# Mutational analysis of a minibinder against HutD

The target is the HutD protein from Alphaproteobacteria.

Target sequence: MITRLDPATYRRTPWKNGGGITTDIAEHDDLWRFGRTPIVAGGPFSDYAGFDRLQVLVAGRGLVLETPEGEIDVRTPFQPVRFAGETRIVSRLEAGPVEVVNLIGRRTAVTLDLVVLFGGQQQWLDAGTHIVYCPLEAATVETGKDCHQLATDHGLRIAAGHSTMLTCRDGRVIVASIV

Starting binder: MRRYNLSSRERRALQELMTEVMLAIIALEREKKRDPGGFTDSDREVYEFLDALLDILEDILGFGI

All structures are computed, and every binding outcome is a prediction from a modeled interface rather than a measurement.

## 1. L54N and F63P

Predicted binding with L54N and F63P improves greatly. In the binder's C-terminal loop, F63 rests against target S46, whereas P63 meets target K16 and forms backbone hydrogen bonds with K16 and N17. Proline restricts the backbone and may hold the loop in a suitable shape. Binder position 54, in helix 2, only grazes target R88 before and after, although its contribution cannot be separated. This design becomes the template, the best design so far, on which further mutations are made.

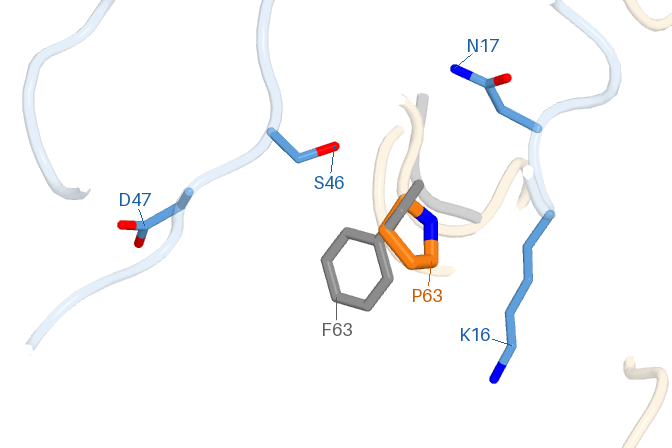
F63P near target K16, N17 and S46, with the old side chain gray, the new one orange and target residues blue. Here and below, any dashes link polar atoms that lie close in one sampled model; the text follows the consensus of the predictions, so the two can differ.

## 2. Q15T, I26Y, G62A and I65W

Q15T, I26Y, G62A and I65W are predicted to render the binder far less potent than the template. No reliable pose emerges, so the new contacts are unknown. In the template, I26 lies against target T67, P68, R88 and V90, and binder I65 against target W15, I39 and F45. Bulky aromatic rings may not fit these sites. The template stands.

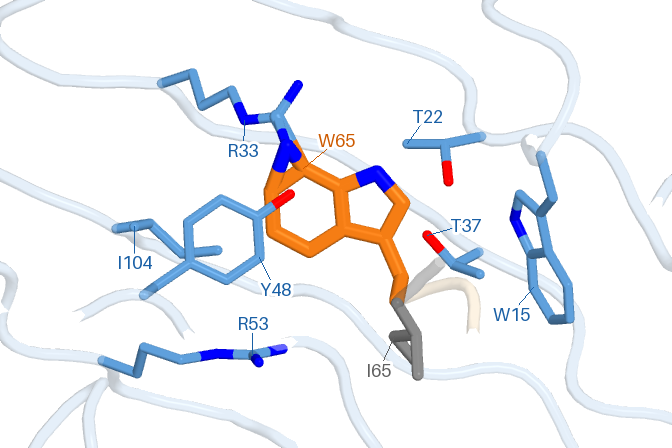
I65W with target residues including W15, T37, Y48 and R53.

## 3. L23V and G62A

When L23V and G62A are introduced, the modeled complex is about as tight as before. The smaller V23, in helix 1, still reaches target V90. Binder A62 gains packing and a backbone hydrogen bond with target K16, while neighboring binder P63 loses both, suggesting an even exchange. Neither mutation is kept.

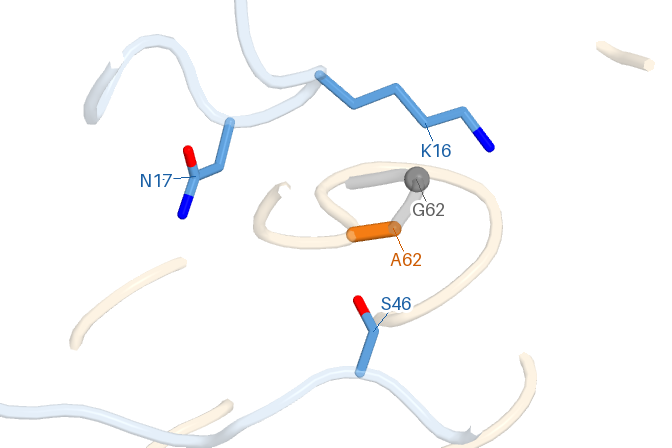
G62A beside target K16, N17 and S46.

## 4. P63F and I65W

If P63F and I65W are engineered into the template, the target is expected to find it a much looser partner. Binder F63 touches target N17, P44 and S46 but lacks proline's backbone hydrogen bonds. Binder W65 leaves the hydrophobic site at target W15, I39 and F45 for R33 and Y48, perhaps because the indole is too large. Both mutations are discarded.

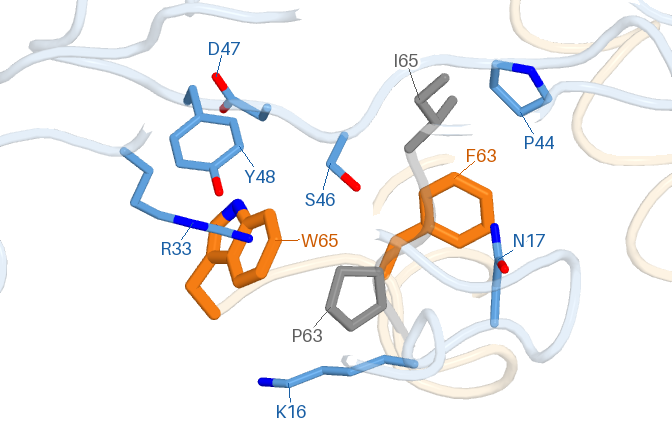
I65W and P63F near target N17, R33, P44, S46 and Y48, with the old binder superimposed on the new pose.

## 5. L23K and G64S

The L23K and G64S variant seems, in the model, to bind about as strongly as the template. Binder K23 maintains contact with target V90, presumably through its aliphatic stem. Binder S64 touches target W15 and adds hydrogen bonds to S46 and the P44 backbone, but binder P63 loses its bonds to target K16 and N17. These changes may cancel, and the template is retained.

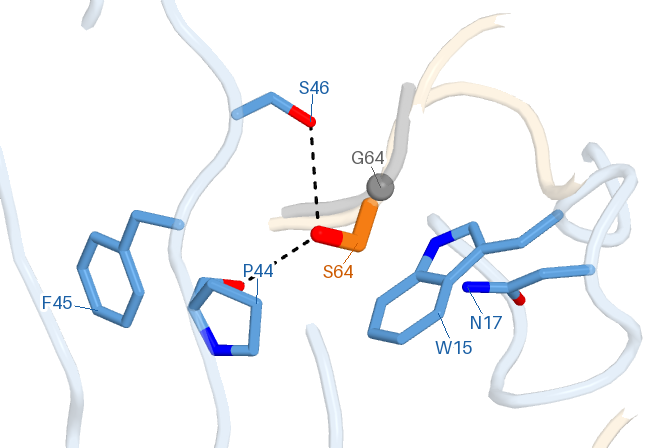
G64S beside target W15, P44 and S46.

## 6. M1Q and I25L

With M1Q and I25L, the predicted association improves. Binder position 1 makes no lasting target contact in either form. In helix 1, L25 lies against target R88 as isoleucine does, and binder I26 gains contact with target E66. Leucine's different branching may seat the helix better, though the contacts explain little of the gain. This design becomes the template.

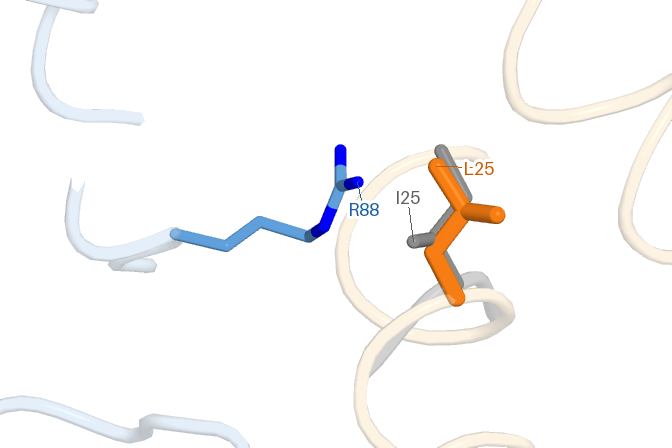
I25L beside target R88.

## 7. R30N and P63F

Computed binding with R30N and P63F worsens sharply. In helix 1, R30 forms a salt bridge with target E66 and contacts T67, P68 and G70; the shorter, neutral asparagine offers only a hydrogen bond to the target's P68 backbone. Binder F63 rests on target P44 without the backbone bonds to K16 and N17. Either loss could matter, and neither mutation is kept.

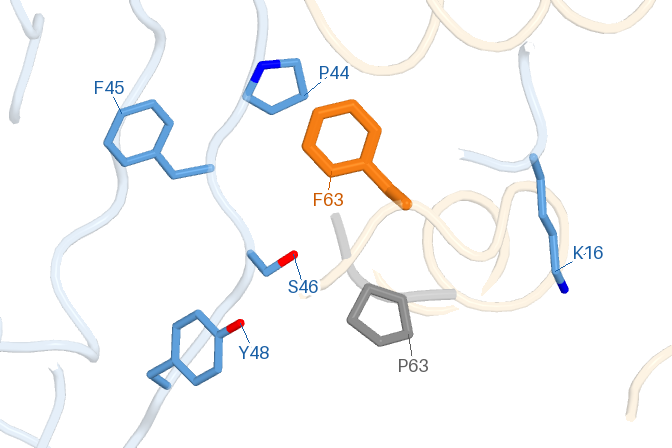
P63F near target K16, P44 and S46.

## 8. R11M, L25F, Y47F and E58N

R11M, L25F, Y47F and E58N are expected to make the binder much less potent. Binder M11 and F25 still meet target N17 and R88, respectively. Helix 2, however, loses hydrogen bonds: F47 lacks the hydroxyl that engages target R88, and N58 does not hold the target's D47 backbone. Binder L61 and P63 also lose backbone bonds. These polar losses plausibly add up, and the template is unchanged.

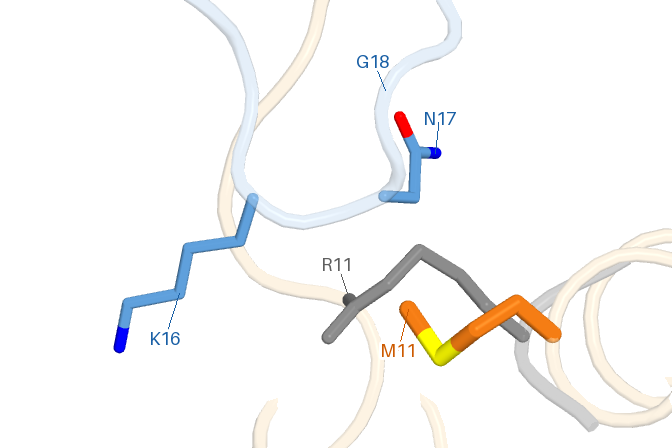
R11M beside target K16, N17 and G18.

## 9. M22Y and L23M

When M22Y and L23M are introduced into helix 1, the predicted complex is weaker. Binder Y22 keeps methionine's contacts with target P44 and R88, adds I89 and V90, and hydrogen-bonds to the F45 backbone. Binder M23 stays on target V90. Although binder E58 loses its bond to target D47, the contacts do not readily explain the decline. Both mutations are dropped.

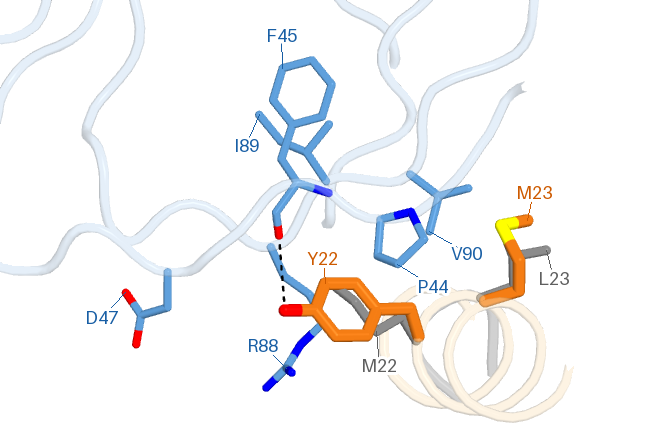
M22Y and L23M near target P44, F45, R88, I89 and V90.

## 10. R11W and E29F

If R11W and E29F are built into helix 1, the target is predicted to find the binder a looser partner. Binder F29 still touches target P68 but cannot replace glutamate's salt bridge to R88. Binder W11 reaches target K16 as well as N17, while binder L61 and P63 lose backbone bonds to that same loop. The aromatic packing apparently fails to repay the polar losses, so the template stays.

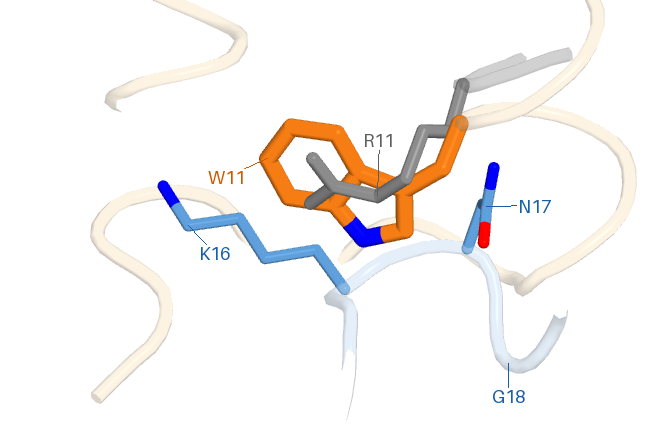
R11W beside target K16, N17 and G18.

## 11. M18I and Y47T

The M18I and Y47T variant appears, as modeled, to bind less strongly than the template. In helix 1, I18 only brushes target P44, on which methionine sits. In helix 2, T47 loses tyrosine's hydrogen bond to target R88. Both replacements may lack the necessary reach, and neither is carried forward.

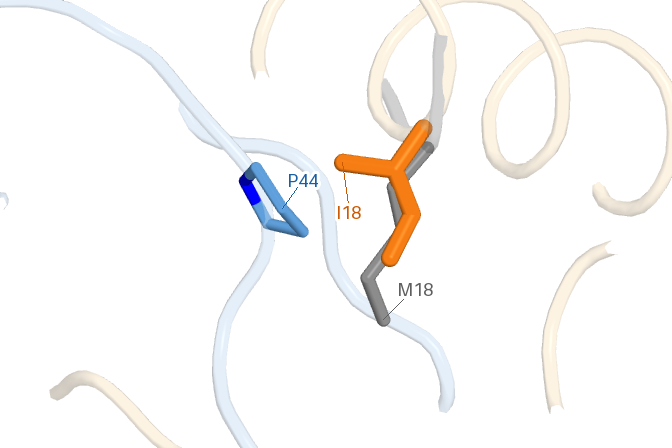
M18I beside target P44.

## 12. R2S, M18H, R44Q and D51E

With R2S, M18H, R44Q and D51E, the computed association improves. Binder H18 keeps the contact with target P44, possibly ring against ring, and binder T19 joins it. In helix 2, E51 preserves the salt bridge to target R88, where its extra length may ease the geometry. Binder positions 2 and 44 make no stable target contact before or after. No single mutation can be credited, and all four enter the template.

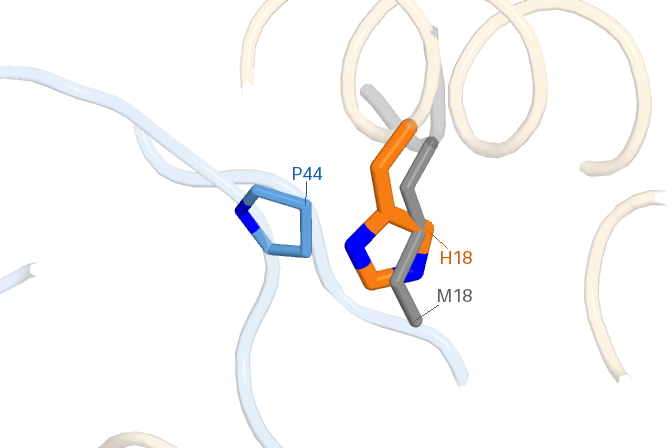
M18H beside target P44.

## 13. L61K and P63D

Predicted binding with L61K and P63D worsens. At the end of helix 2, K61 trades leucine's contacts with target N17 for hydrogen bonds to P44 and S46. Binder D63 merely skims target W15 and S46. Both positions thus release the target's K16–N17 segment, which the new bonds seem unable to offset. The template is retained.

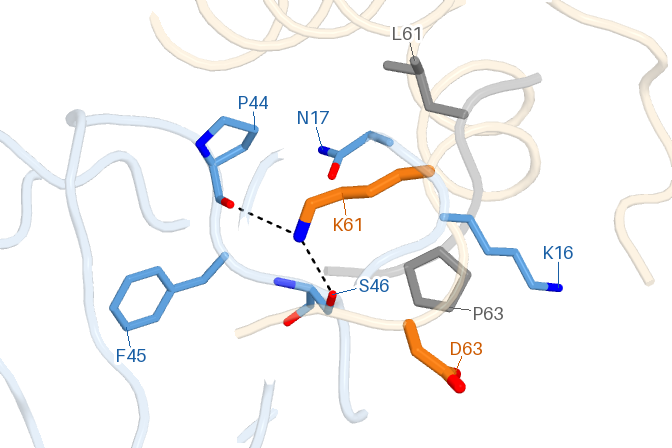
L61K and P63D near target K16, N17, P44 and S46.

## 14. H18R, Q44R, P63Y and G64A

H18R, Q44R, P63Y and G64A are predicted to leave the binder far less potent. Binder R18 adds a hydrogen bond to the target's F45 backbone, and binder R44 stays out of the interface. Binder Y63 shifts from target K16 and N17 to P44 and S46, while binder A64 loses glycine's backbone bonds to target S46 and Y48. The rearranged loop is a likely cause, and the design is set aside.

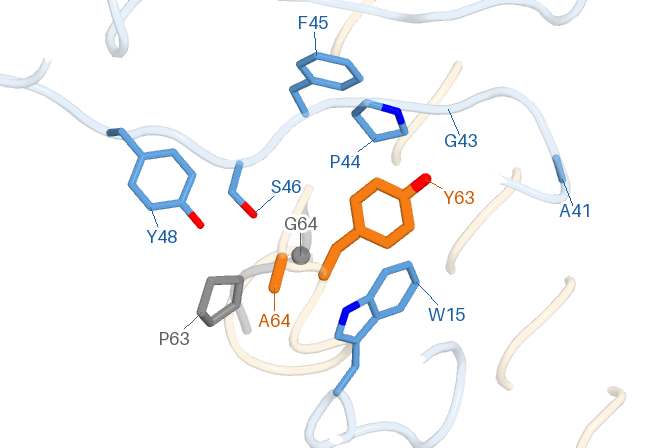
P63Y and G64A near target W15, P44, S46 and Y48.

## 15. E20R, L25I, E48D and I65P

When E20R, L25I, E48D and I65P are introduced, the modeled complex is weaker. Binder P65 retains target F45 and S46 but loses isoleucine's packing against W15, T37 and I39 and its backbone bond to R53, probably leaving the site underfilled. Binder positions 20 and 48 make no lasting contact, and the restored I25 still meets target R88. None of these mutations is kept.

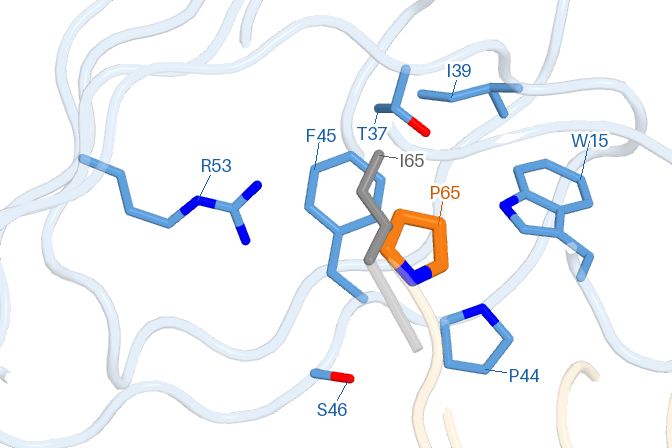
I65P among target W15, T37, I39, F45, S46 and R53.

## 16. I26V and E29K

If I26V and E29K are placed in helix 1, the binder is expected to be a looser partner. The smaller V26 keeps target T67 and P68 but loses E66, R88, I89 and V90. Binder K29 forfeits the salt bridge to target R88, whose positive charge may now repel it. The template stands.

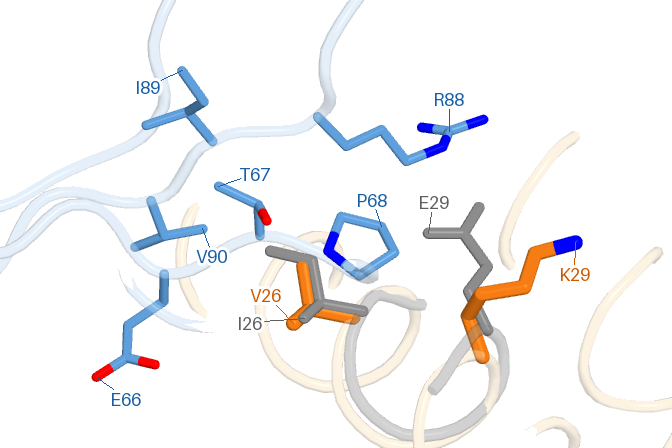
I26V and E29K near target E66, T67, P68, R88, I89 and V90.

## The final design and its interface

Design 12 is the best overall, with a confidently modeled interface and far better predicted binding than the starting binder. It carries M1Q, R2S, M18H, I25L, R44Q, D51E, L54N and F63P.

Final sequence: QSRYNLSSRERRALQELHTEVMLALIALEREKKRDPGGFTDSDQEVYEFLEALNDILEDILGPGI

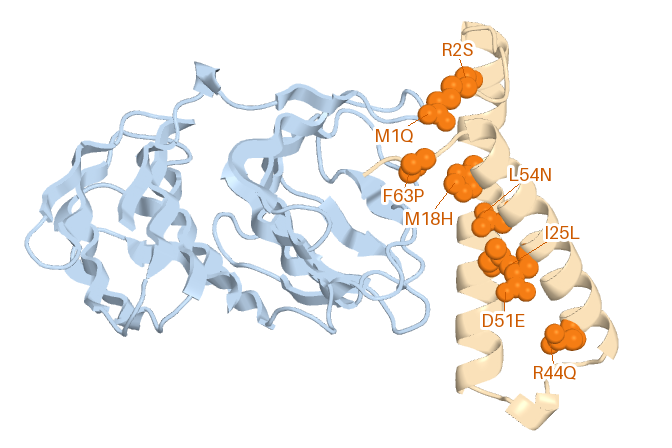
The final complex, with the target pale blue, the binder pale orange and side chains that differ from the start shown as orange spheres.

Because every design combines mutations, preferences at single positions are inferences. In the binder's C-terminal loop, the predictions favor proline at 63, paired with the target's K16–N17 backbone; every design that replaces it fares worse. They also favor glycine or serine at 64, and isoleucine at 65 to fill the site formed by target W15, T37, I39 and F45.

Along the binder's helices, they favor H18 and M22 against target P44, L25 against target R88, and I26 between target P68 and V90. Complementary charges surround this packing: binder E29 and E51 pair with target R88, and binder R30 and K33 with target E66 and E69. Binder position 23 appears to tolerate valine or lysine.

The predictions disfavor removing the binder's salt bridges at 29 and 30, replacing its Y47, substantially changing side-chain size or shape at 26 or 65, and placing large aromatic residues along the contact face of helix 1.